Scientist: The target is a YjfI family protein from Gammaproteobacteria: MSNSKKESSWNTSSLYDSLKETELFASGLAAIELIDGVEPAIHITMKEYGDLPIFLTVSGDQIIAESVLWSVSEVKDVAGFNEAILRTHKYFPLSTICLDQMGSNGDYYQMFGALSSTSLIQNVVFEIEVLASNVIQATEAYGEFLNISVEAS

The starting nanobody, numbered sequentially along its chain, is: QVQLVESGGGLVQPGGSLRLSCAASGSTLGVLKMGWYRQAPGKQRELVAHIKAGGATGYADSVKGRFTISRDNAKNTVYLQMNSLKPEDTAVYYCNEQRVVVERTPTSPLAVKDSWGQGTQVTVSS

Where does it sit?

Colleague: Across the target strands bearing H43, F55, V68 and M102, extending to helical E74 and the C-terminal tail. All three CDRs and some framework residues take part. Every structure and binding outcome here is an in silico prediction, not a measurement.

Scientist: What does S108Y do in CDR3?

Colleague: It is predicted to be neutral. Serine only grazes target E66 and D100, whereas tyrosine hydrogen-bonds to Q101 and rests against Q101 and G103. Binder R104 loses its salt bridge and T105 its contacts, perhaps cancelling the gain. The starting design remains the template.

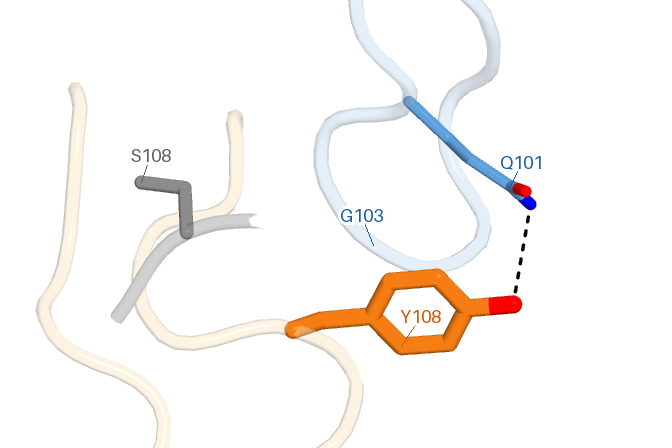
S108Y near target Q101 and G103, with the old side chain gray, the new one orange and target residues blue. Dashes in these pictures mark polar contacts in a single prediction; the discussion ignores those that don't recur across predictions.

Scientist: And A111M, further along that loop?

Colleague: The modelled interface holds level. Alanine brushes target M102 and G103, and methionine finds no lasting partner, so its extra hydrophobic surface seems unused. The same R104 and T105 contacts disappear, and the template stands.

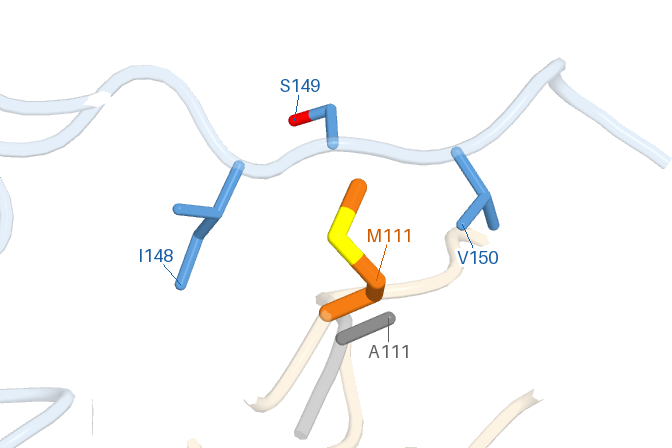
A111M with target I148, S149 and V150.

Scientist: How does L32V fare in CDR1?

Colleague: It is predicted to be tolerated, but is not kept. The shorter side chain trades target V68 for P53, one nonpolar partner for another. Binder K52 gains a hydrogen bond to the target's L69 backbone, while T105 lets go.

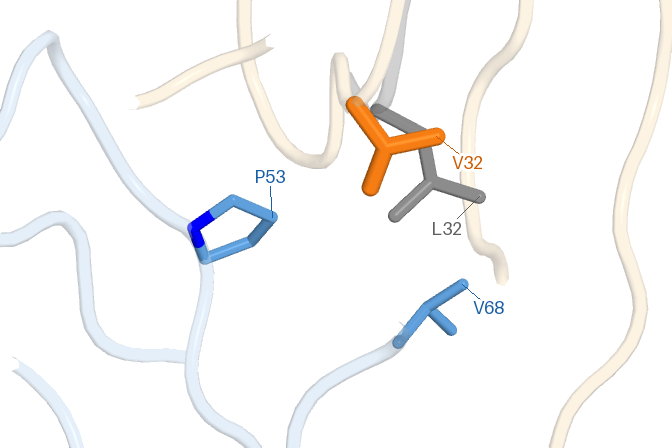
L32V with target P53 and V68.

Scientist: What about D114L, late in CDR3?

Colleague: It is predicted to be severely damaging. Aspartate hydrogen-bonds to target N105, which a leucine side chain cannot do. This candidate has no reliable pose, so blaming that bond is an inference.

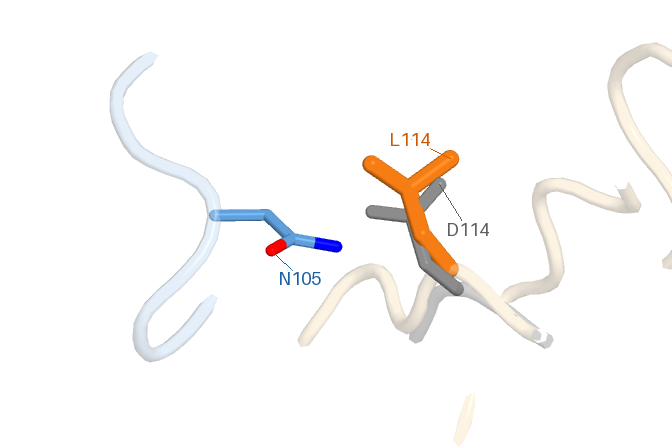
D114L overlaid on the template's pose, beside target N105.

Scientist: And V112L, nearby?

Colleague: That comes out behind in the prediction. Valine lies against target M102 and Y108, while its backbone hydrogen-bonds to M102 and N105. The candidate's placement is uncertain, but valine favors an extended backbone, and the longer leucine may disturb this close pairing.

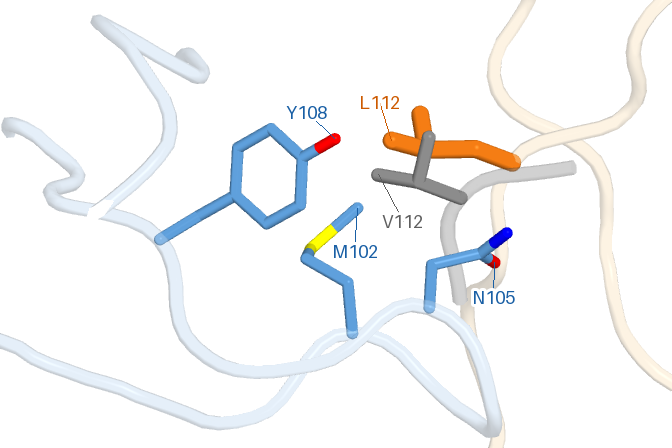
V112L with target M102, N105 and Y108.

Scientist: What happens with L29I in CDR1?

Colleague: The modelled interface deteriorates sharply. Leucine leans on target E33 and H43. Isoleucine is the same size but branches nearer the backbone, which might crowd the loop, though no dependable pose shows this.

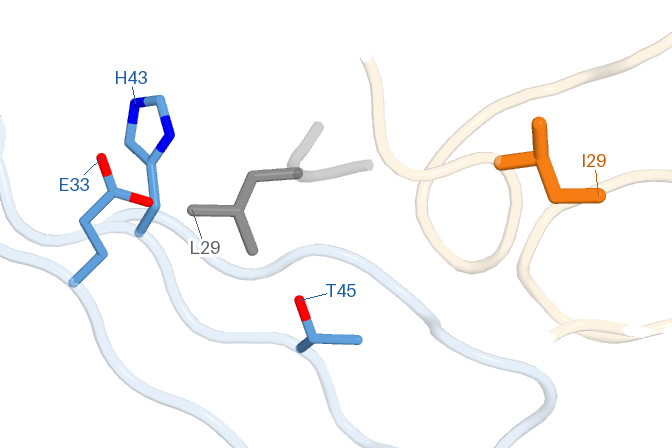
L29I overlaid on the template's pose, near target E33, H43 and T45.

Scientist: Back in CDR3, what of D114P?

Colleague: It is predicted to destabilize the complex greatly, leaving the pose unresolved. Proline restricts the backbone and, like leucine, offers target N105 no side-chain hydrogen bond. Both candidates suggest that this polar contact matters.

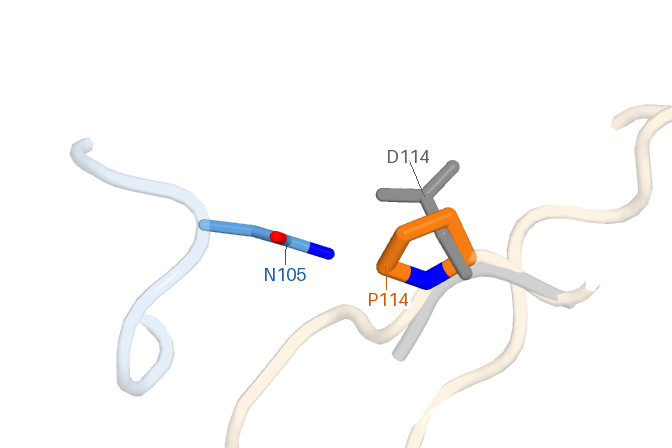
D114P overlaid on the template's pose, beside target N105.

Scientist: How about V102G in the same loop?

Colleague: The prediction is strongly deleterious. Valine covers target I35 and A41, a small hydrophobic patch. Glycine probably leaves it bare and loosens the loop, although the candidate cannot be placed with confidence.

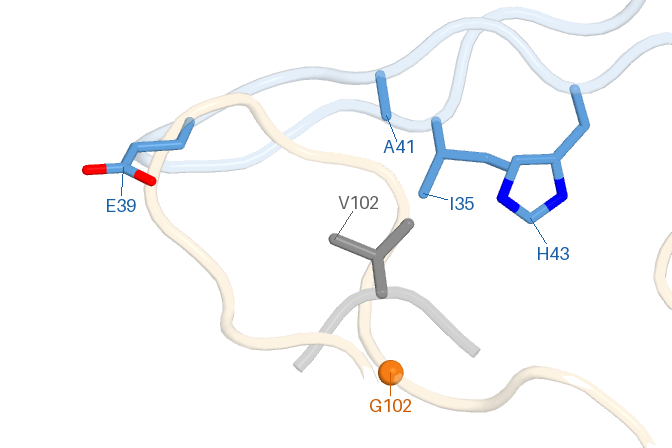
V102G overlaid on the template's pose, with target I35, E39, A41 and H43.

Scientist: What does G54A do in CDR2?

Colleague: It comes out level in the prediction. Glycine makes backbone hydrogen bonds with target Y49, G50 and S153, while alanine just skims Y49 and I136. The contacts don't explain why losing those bonds costs so little. The template is unchanged.

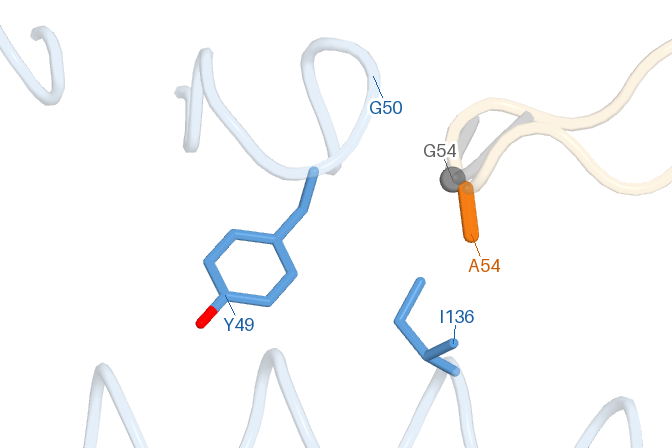
G54A with target Y49, G50 and I136.

Scientist: And V100P in CDR3?

Colleague: The modelled interface deteriorates badly. Valine nestles against target F55 and V68, well matched to their nonpolar surfaces. Proline is nonpolar too, but lacks a backbone NH and may kink the loop. No trustworthy pose emerges to check that.

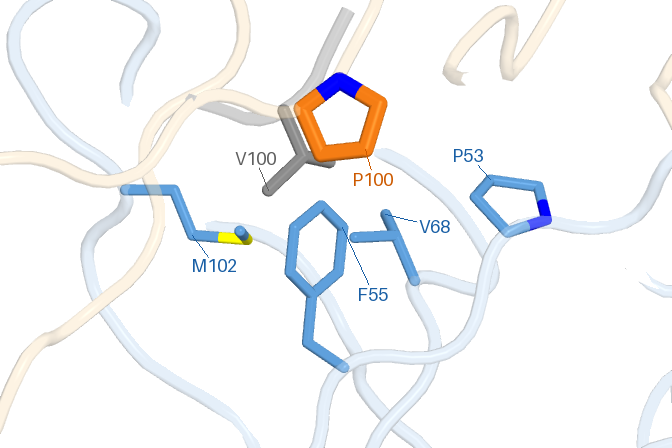
V100P with target P53, F55, V68 and M102.

Scientist: What about G55L in CDR2?

Colleague: It is predicted to be neutral and is set aside. Glycine hardly reaches target E151 and S153, and leucine settles against G50. Binder G54, Q98 and T105 each lose a hydrogen bond, possibly offsetting the added packing.

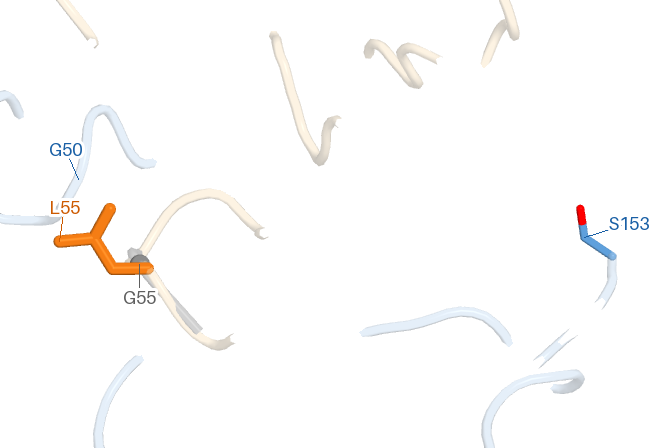
G55L with target G50 and S153.

Scientist: How does G30N fare in CDR1?

Colleague: It is predicted to be damaging. Glycine lightly touches target P53 and F55, whereas asparagine hydrogen-bonds to H43 and presses on H43 and F55. However, binder G54 loses its bond to target S153, and T105 disengages. Neutral candidates show those losses too, so the cost may instead come from giving up glycine's flexibility or burying a polar group.

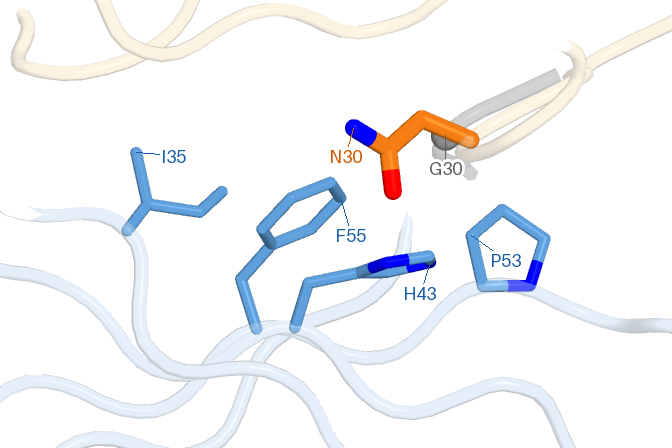
G30N with target I35, H43, P53 and F55.

Scientist: And K52R in CDR2?

Colleague: The modelled interface improves greatly, and this becomes the template. Both lysine and arginine form a salt bridge with target E74. Arginine's broad guanidinium group offers more hydrogen-bond donors and may engage the carboxylate better. Elsewhere, binder R104 gains packing against target E39, while the G54 bond to S153 and the T105 contacts go. The contacts alone don't account for so large a gain.

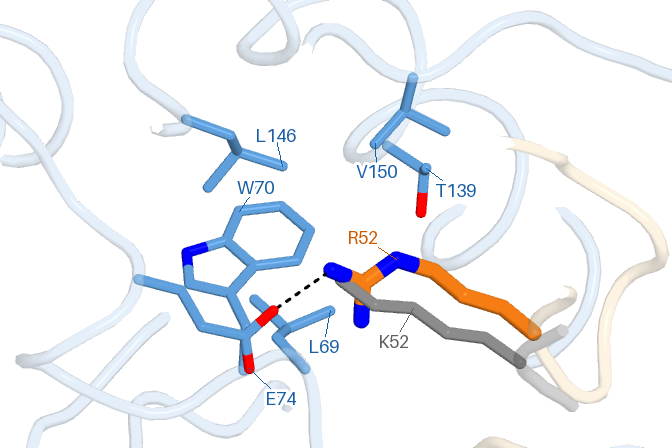
K52R with target L69, W70, E74, T139, L146 and V150.

Scientist: On that template, what does G55Q do?

Colleague: It is predicted to be tolerated, without displacing the template. Glycine now has no stable partner, and glutamine merely brushes target G50. Binder K64 and T107 pick up hydrogen bonds to target S149 and D100, to no net benefit. As with leucine, there seems to be room here but little to grip.

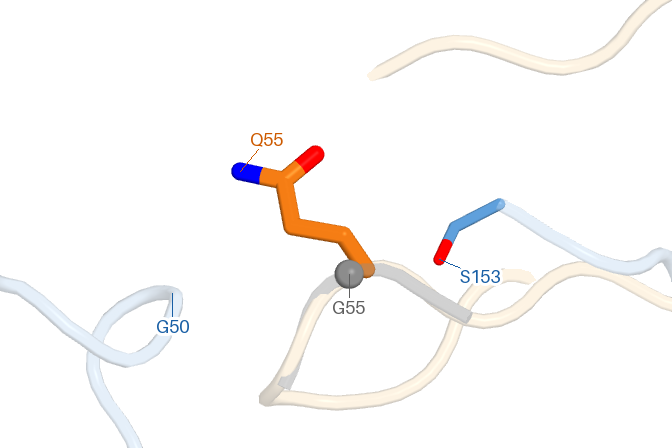
G55Q with target G50 and S153.

Scientist: What about L32P in CDR1?

Colleague: It falls far behind in the prediction. Proline keeps leucine's contact with target V68 and adds P53, while binder R52 and T105 gain contacts. But binder V102 loses its packing on target F55, and R104 its packing on E39. Since valine is tolerated here, proline's backbone constraint is a likelier cause than its size.

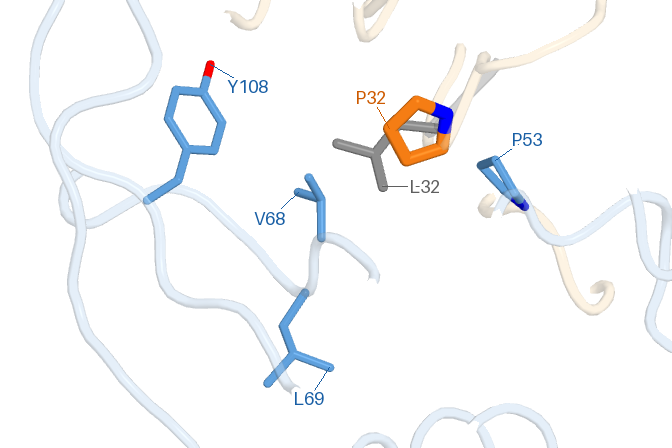
L32P with target P53, V68, L69 and Y108.

Scientist: And L29S, in the same loop?

Colleague: It is predicted to be beneficial and is carried forward. Leucine rests on target H43 in this template, while serine only grazes E33 and H43, and binder G30 loses a backbone hydrogen bond to H43. Fewer contacts don't explain a gain. Taken with isoleucine's result, it suggests that a small polar residue suits this polar spot better than branched bulk.

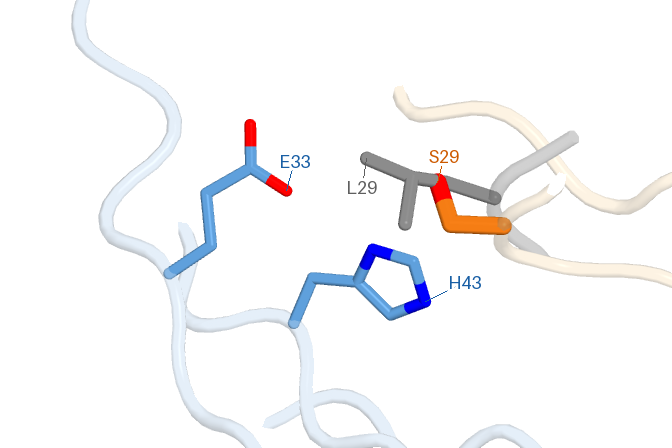
L29S with target E33 and H43.

Scientist: Which design is best overall?

Colleague: The one with L29S+K52R, which is predicted to be far ahead of the start and has a confidently modelled interface: QVQLVESGGGLVQPGGSLRLSCAASGSTSGVLKMGWYRQAPGKQRELVAHIRAGGATGYADSVKGRFTISRDNAKNTVYLQMNSLKPEDTAVYYCNEQRVVVERTPTSPLAVKDSWGQGTQVTVSS

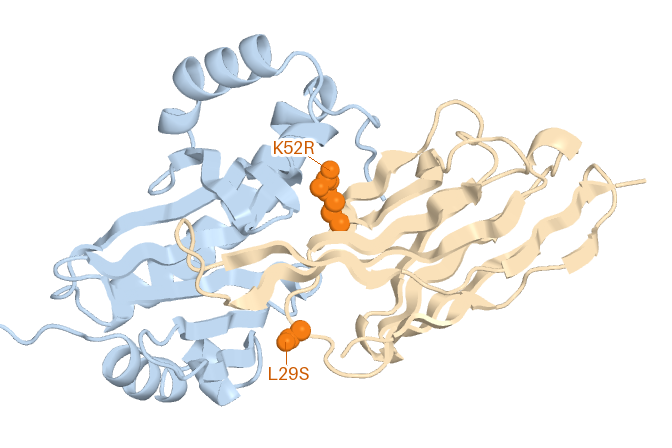
The final complex, with the target pale blue, the binder pale orange and the mutated side chains as orange spheres.

Scientist: So what does this target want from a binder?

Colleague: The predictions favor a hydrophobic center held by polar contacts. In CDR3, that means V100 against target F55 and V68, V102 against I35, A41 and F55, V112 paired with M102, and D114 hydrogen-bonded to N105. Binder L110 also covers F55 and M102, though it is never varied.

In CDR2 they favor R52, which in the final model bridges to target E74, bonds to the L69 backbone and lies against W70. CDR1 does best with a small serine at 29, glycine at 30, and leucine or valine at 32.

They disfavor proline at binder positions 32, 100 and 114, isoleucine at 29, asparagine at 30, glycine at 102, and leucine at 112 or 114. The larger side chains tried at 54, 55, 108 and 111 bring no predicted gain, even where they add contacts.